# Side-chain edits in a minibinder against a SpoIIAA-like protein

A binder that covers exposed hydrophobic side chains must match their shape while leaving nearby polar groups with partners, whether its own side chains or water. The site considered here, on a SpoIIAA-like protein from Alphaproteobacteria, posed this problem. Its helices and loops presented tryptophan, phenylalanine, isoleucine and valine alongside lysine, histidine, glutamine and open stretches of backbone.

The target sequence, possibly one domain of the protein, was: MLKIENITSNIVKVTVPETLKADDFQQMAPQADALIQKHGKIKLLVNASQFNGWENITAFARHMRFAKSHHQKIERAALIAGHTWQHWVAGIVRIFVHPEIKVYDKNQQKEAMQWLDGK

The starting design, a minibinder of 66 residues, was: SDEEARALDRLAQRLIRRGAALTPRIRRAYDRGDDERGDRLFDRQLDLLAAAIGILYHLEQRRRAQ

The two are predicted to dock like this:
Amino acid sequence: MLKIENITSNIVKVTVPETLKADDFQQMAPQADALIQKHGKIKLLVNASQFNGWENITAFARHMRFAKSHHQKIERAALIAGHTWQHWVAGIVRIFVHPEIKVYDKNQQKEAMQWLDGK
Amino acid sequence: SDEEARALDRLAQRLIRRGAALTPRIRRAYDRGDDERGDRLFDRQLDLLAAAIGILYHLEQRRRAQ
């Protein structure tokens, strides 16, 4: 299940399940919106270490719609990627200038938090 | 076949390059406060990258099935 929780200040942890479903975004969107309303902009710690793909094309489309509607409100995202996706996801995420996205290994959670805490 | 996989990979790389080429235009639009244009360009960039992601995901699933 896709989970979202405020850890500290405006840093929000998103825990990504092994399989992303369209309903995950329907359930997460109001929680994300409330946190953005509270903080203005947020920083994301995205734990995708278990992530292994989308259930179907609808789930993928919902993920992209969520990204399109929220990207301006995200200052930074630290993406903790599992080995399945690391070899090509890093090249794609570097294309974005806003939000700035950095990719970390599952052993680098401290480094990810340090970067999110920094200026 | 291996030829088909290489052709799909080349297509994905072209889509990524086309998406990446929009980045300076997106940055410029947001820097001057033209959020509507920035969002339109971002949407187009995401469409290109999403197509590339779909191809790369398909190739990964093929690789694991073999």

Nothing was measured in the laboratory; all structures and effects on binding were computed predictions.

The binder met the target with two helices. On helix 1, Ile16, Ala20, Thr23 and Arg27 lay along the target's Ile92, Ile95 and Val97. On helix 2, Phe42, Leu46, Leu49, Ala50, Ile53, Leu56 and Tyr57 formed a largely hydrophobic face, and Asp47 made a salt bridge with the target's Lys68. Each round edited the running best, initially the starting design, and was compared with it.

Round 1. The edit R27M reduced predicted binding. Arg27, on binder helix 1, had rested against the target's loop residue Val97. Methionine offered similar nonpolar length without the charge, but the variant could not be placed on the target with confidence, so the cause of the loss remained unclear. Arginine was kept.

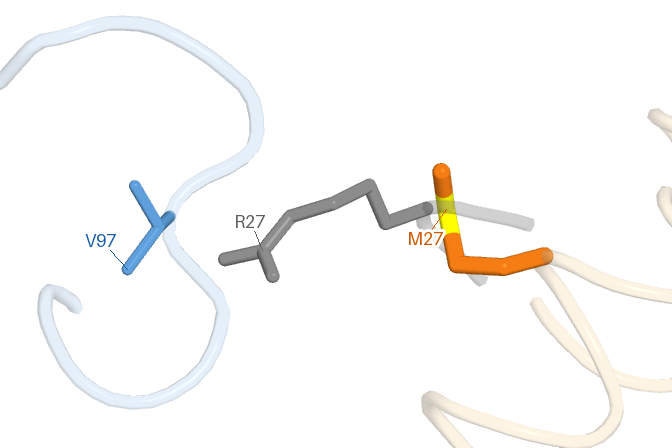
R27M beside target Val97, with the old side chain in gray, the new one in orange and the target's residues in blue. In every panel, a dashed line is a polar contact in that particular model; the discussion ignores those that don't recur across predictions.

Round 2. The pair G19I/Y30T ranked lower than the starting design. On binder helix 1, Gly19 had only grazed the target's Ile95, while Tyr30 had lain against the target's Gln72. The edits added bulk at the first position and removed an aromatic ring at the second. No reliable complex emerged, neither edit could be blamed alone, and both were dropped.

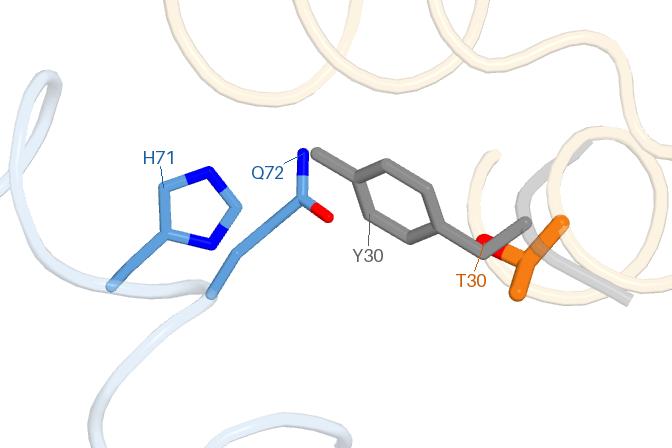
Y30T near target His71 and Gln72, with the variant laid onto the earlier design's pose.

Round 3. With I53M, the modelled interaction got weaker. Ile53, on binder helix 2, had sat among the target's Trp54, Phe60, Trp88 and Ile92. A compact, branched side chain may have suited that arrangement better than a flexible one, although the variant's position was too uncertain to show this. The starting design remained the running best.

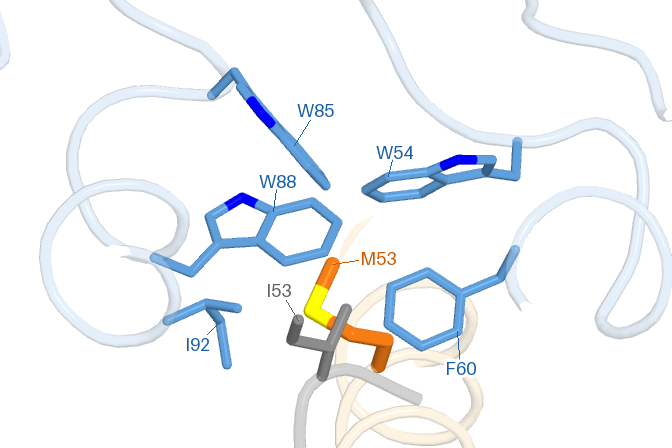
I53M among target Trp54, Phe60, Trp85, Trp88 and Ile92.

Round 4. Predicted affinity was lower after A20F. The methyl group of Ala20, on binder helix 1, had touched the target's Ile95, and a phenyl ring probably needed more room than this close approach allowed. The prediction gave no dependable binding geometry, and alanine stayed.

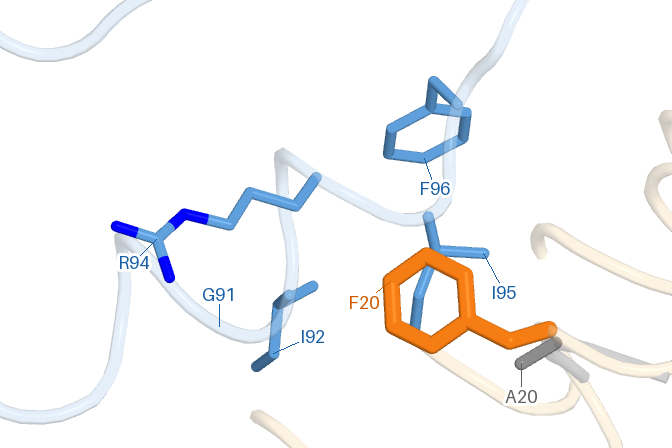
A20F near target Ile92, Arg94, Ile95 and Phe96, with the variant superimposed on the earlier design's pose.

Round 5. The edit T23S improved predicted binding. Thr23, on binder helix 1, had hydrogen-bonded to the backbone of the target's Ile95 and leaned on its Val97. Serine, which has the hydroxyl but lacks the methyl group, kept the bond and gave up the Val97 contact. The hydroxyl therefore seemed to be the useful part, perhaps more easily positioned on a smaller side chain. This variant became the running best.

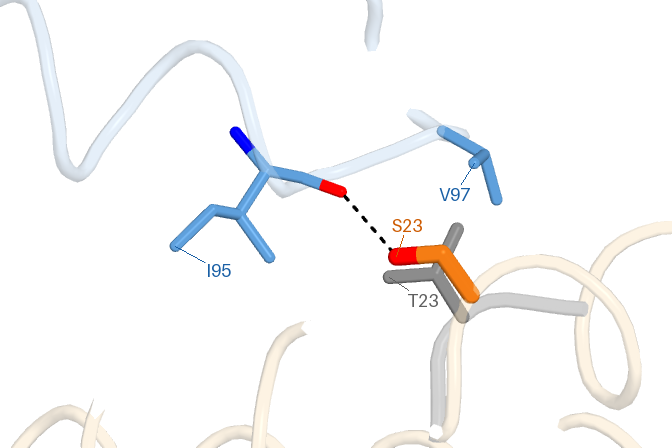
T23S beside target Ile95 and Val97.

Round 6. Together, D43Y/Y57R made the modelled interaction much weaker. On binder helix 2, Asp43 had lain against the target's Lys68, and Tyr57 against its Gly53, Trp54 and Trp85. The pair replaced an acid beside a lysine with a bulky ring and brought a charge to an aromatic patch. Either could have been costly, but the variant had no trustworthy placement and the effects could not be separated. Neither edit was kept.

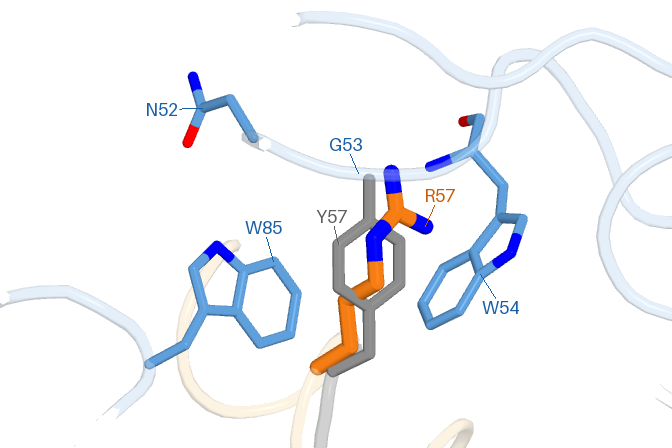
Y57R near target Asn52, Gly53, Trp54 and Trp85, with the variant overlaid on the earlier design's pose.

Round 7. Predicted binding was essentially unchanged by D39E. Asp39, on binder helix 2, had hydrogen-bonded to the target's Gln72, and the longer glutamate reached His71 as well. Elsewhere, the salt bridge to target Lys68 passed from binder Asp47 to Asp43, while binder Leu46 and Ile53 lost touch with target Ala67 and Trp88, respectively. Gains and losses apparently cancelled, and Asp39 was retained.

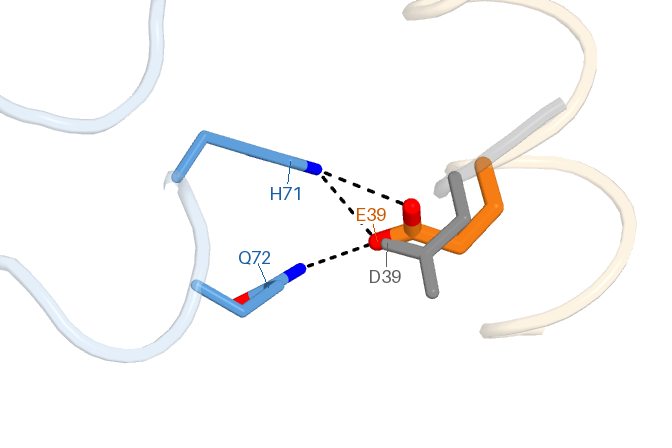
D39E beside target His71 and Gln72.

Round 8. The pair F42W/D43S ranked far higher than the running best. Phe42, on binder helix 2, had contacted the target's His71 and Phe96. Tryptophan kept these partners, extended to the target's Ala67, Lys68 and His98, and hydrogen-bonded to the His98 backbone. Binder Ser43 lay against Lys68 as aspartate had. The binder's Tyr30 also gained target His98, and its Tyr57 exchanged target Trp54 for Asn52, while its Leu46 and Ile53 lost target Ala67 and Phe60, respectively. The broad indole ring and its NH donor offered a plausible explanation, but neither edit was tested alone. Both were carried forward with Ser23.

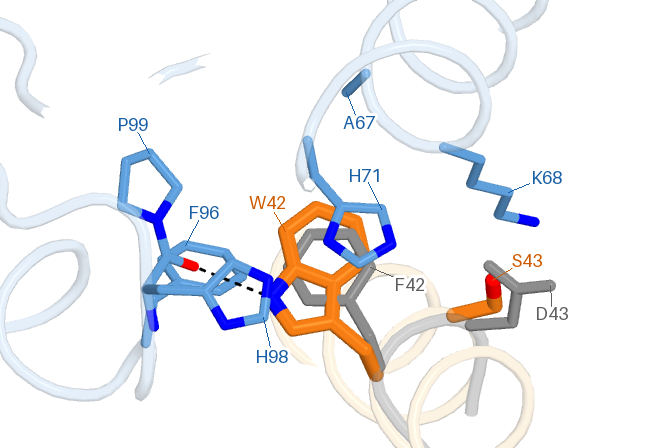
F42W/D43S among target Ala67, Lys68, His71, Phe96, His98 and Pro99.

Round 9. With S23M, predicted affinity was much lower. Methionine had no hydroxyl to continue the hydrogen bond from binder Ser23 to the backbone of target Ile95, and it was considerably longer. Loss of that bond, crowding or both were likely causes, though the bound arrangement was left unresolved. Serine stayed.

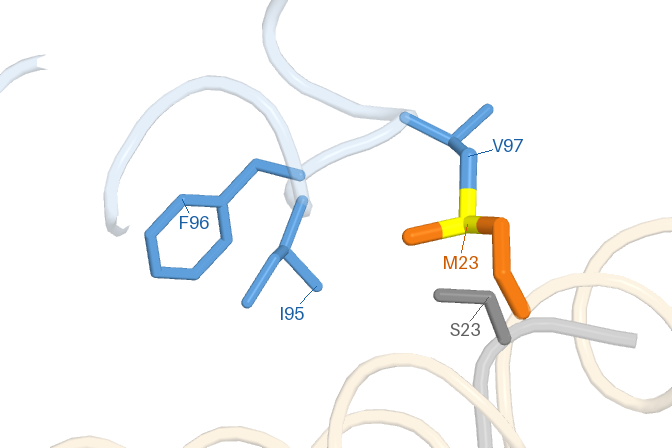
S23M near target Ile95, Phe96 and Val97.

Round 10. The edit A20I was expected to reduce affinity greatly. Isoleucine at binder position 20 still touched the target's Ile95, and the contact that disappeared was a distant one, between binder Tyr57 and target Asn52. This hardly explained so large a loss. Read alongside A20F, however, the result suggested that extra bulk here disturbed the seating of helix 1. The edit was discarded.

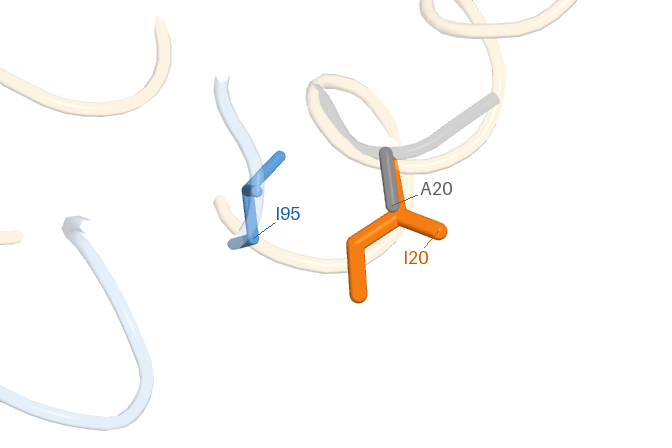
A20I beside target Ile95.

Round 11. The reversal S23T ranked far lower. Threonine preserved the hydrogen bond to the target's Ile95 backbone and again touched its Val97, but binder Ile26 and Arg27 lost their own contacts with that valine. Binder Tyr30 also left target His98, although binder Ile53 regained target Trp54. The added methyl group may have held the rest of helix 1 away from the loop, consistent with round 5. Ser23 was retained.

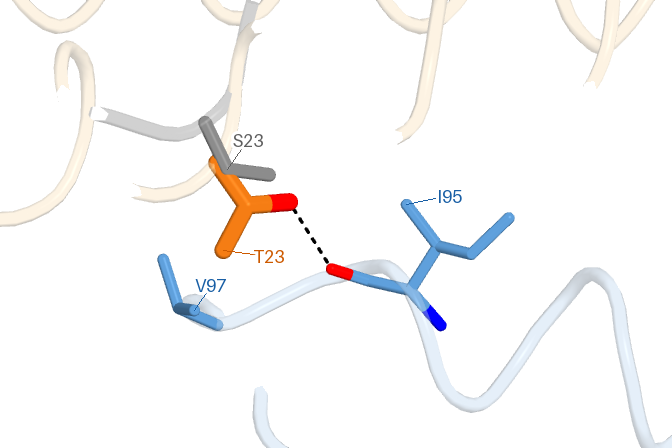
S23T beside target Ile95 and Val97.

Round 12. The modelled interaction became much weaker with I53Y. In the running best, binder Ile53 nestled against the target's Trp88 and Ile92. Tyrosine's long, rigid ring and polar tip probably fitted this hydrophobic spot poorly, but there was no credible complex to inspect. Isoleucine was kept.

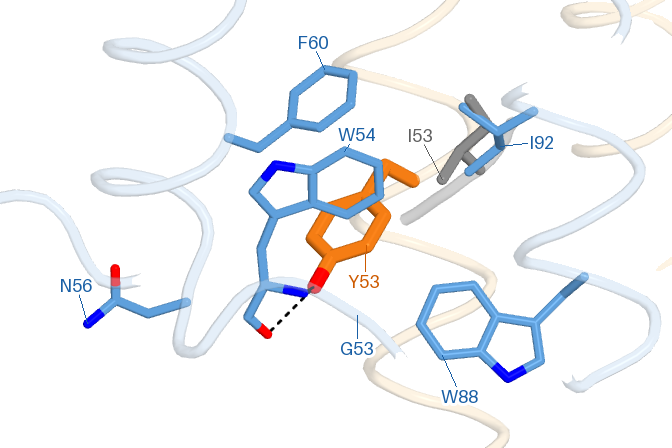
I53Y among target Trp54, Phe60, Trp88, Ile92 and neighbouring residues.

Round 13. Predicted binding was sharply reduced by I26W/S43T. Ile26, on binder helix 1, had contacted the target's Val97, and Ser43, on helix 2, the target's Lys68. Both side chains grew, the first to an indole ring and the second by a methyl group. The variant could not be positioned reliably, and the share of each edit in the loss was unknown. Both were set aside.

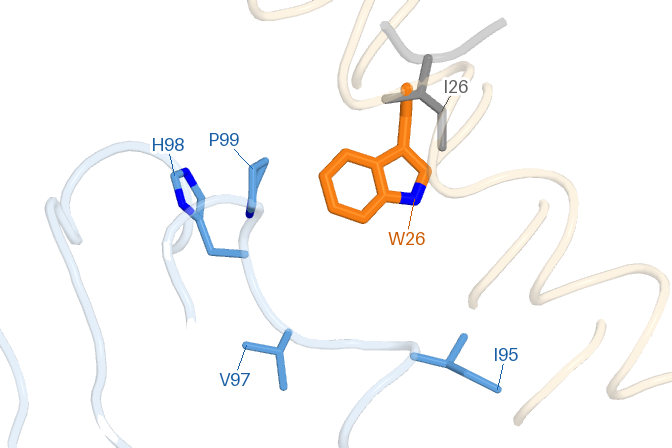
I26W near target Ile95, Val97, His98 and Pro99.

Round 14. The single edit S43Q gave a much lower predicted affinity. Binder Ser43 had sat against the target's Lys68, whereas glutamine, despite its length, scarcely reached it. Binder Arg64 also lost target Thr84, while binder Ile53 recovered target Phe60. A short side chain seemed to fit better beside the lysine, though these modest shifts explained the size of the loss only in part. Ser43 stayed.

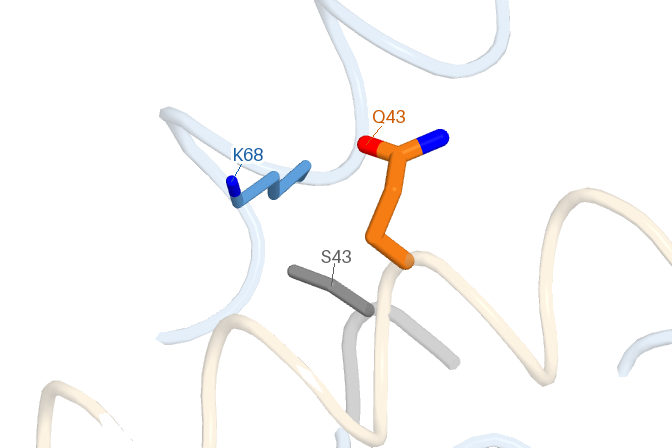
S43Q beside target Lys68.

Round 15. The variant carrying I26F ranked far lower. It exchanged the binder's branched aliphatic contact with target Val97 for a flat ring, and no convincing bound structure resulted. Because phenylalanine is also hydrophobic, size or shape was the likelier problem, a reading compatible with the tryptophan in round 13. The running best kept Ile26.

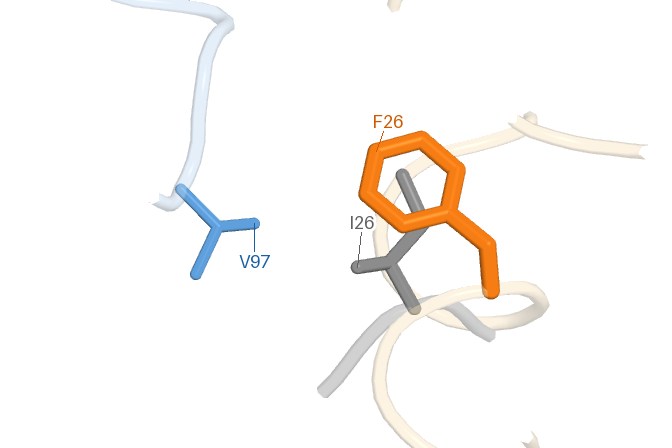
I26F beside target Val97.

Round 16. With Y57M, the modelled interaction got stronger. Tyr57, on binder helix 2, had contacted the target's Asn52, Gly53 and Trp88 and hydrogen-bonded to the backbone of Asn52 and Gly53. Methionine gave up those bonds and settled among the target's Phe51, Asn52, Trp85 and Trp88. Binder Gln61 now bonded to the Asn52 backbone, binder Gln45 bonded to the backbone of target Val97, and binder Ile53 reached target Val89. The flexible, uncharged thioether probably conformed well to the aromatic rings while glutamine met the loop's polar needs. Met57 joined the running best.

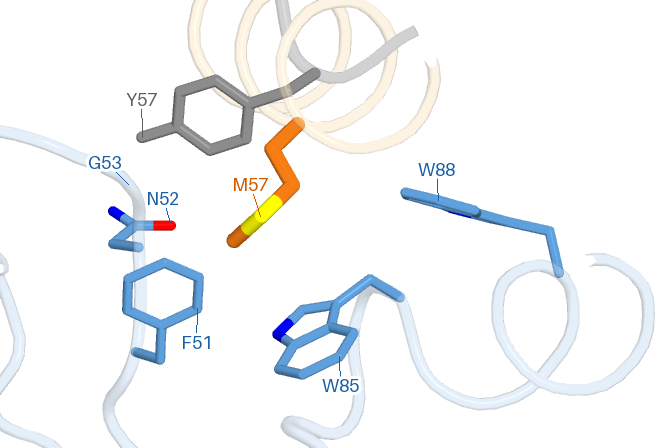
Y57M among target Phe51, Asn52, Gly53, Trp85 and Trp88.

Round 17. The edit E60N left predicted affinity about the same. Glu60, on binder helix 2, had only brushed the target's Thr84 and Trp88, whereas asparagine hydrogen-bonded to Thr84. At the edge of the interface, such a bond may have done little more than replace one to water. The edit was not carried forward.

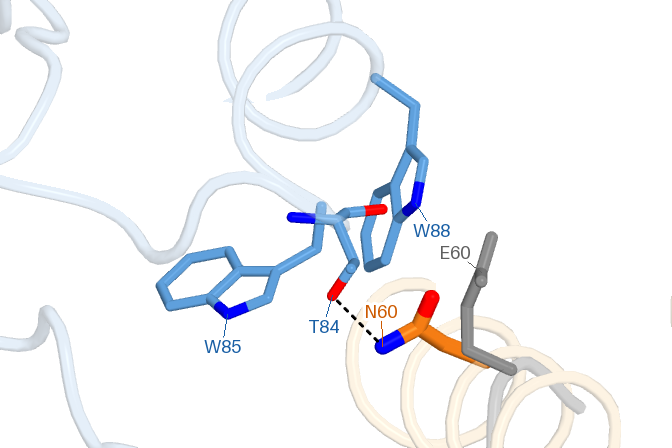
E60N near target Thr84, Trp85 and Trp88.

Round 18. Tried again in the current running best, I53M ranked about level with it. Methionine kept binder Ile53's contacts with the target's Trp88 and Ile92 but not Val89, and binder Gln45 lost its bond to the backbone of target Val97. Since the same edit had reduced predicted binding in round 3, tolerance of methionine appeared to depend on the surrounding interface. Isoleucine was retained.

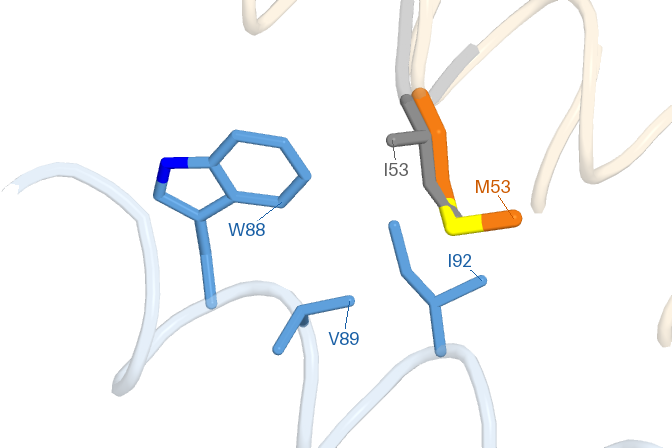
I53M beside target Trp88, Val89 and Ile92.

The best design overall came from round 16, carried T23S/F42W/D43S/Y57M and ranked far higher than the start, with a confidently predicted interface.

Its sequence was: SDEEARALDRLAQRLIRRGAALSPRIRRAYDRGDDERGDRLWSRQLDLLAAAIGILMHLEQRRRAQ

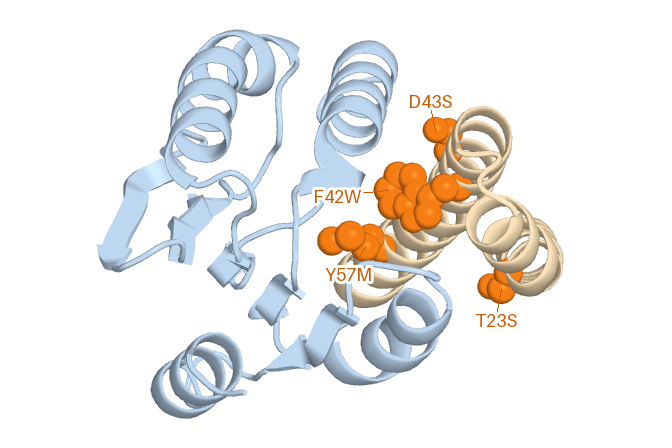
The whole final complex, with the target in pale blue, the binder in pale orange and the side chains that differ from the start as orange spheres.

Against this target, the predictions favored a largely aliphatic face on binder helix 2. Leu46, Leu49, Ala50, Ile53 and Leu56 covered the target's Phe60, Met64, Trp88, Val89, Ile92, Ile95 and Phe96. Isoleucine was the most dependable residue tried at binder position 53, and methionine was preferred to tyrosine at 57, among the target's aromatic rings. At the other end of this face, the favored combination was binder Trp42, bonded to the backbone of target His98, with a small Ser43 beside target Lys68. The binder's Asp39, Gln45, Asp47 and Gln61 supplied polar partners around the hydrophobic centre.

On binder helix 1, the predictions favored small residues facing target Ile95: alanine at 20 and serine at 23, whose hydroxyl reached the target backbone. They also favored keeping binder Ile26 and Arg27 against target Val97. The binder changes to avoid were added bulk at 20 or 23, an aromatic ring at 26 or 53, methionine at 27 and glutamine at 43. Extra hydrogen bonds from positions 39 and 60 brought no predicted gain, which suggested that a new contact was worth less than a side chain that fitted its space and let its neighbours keep their own partners.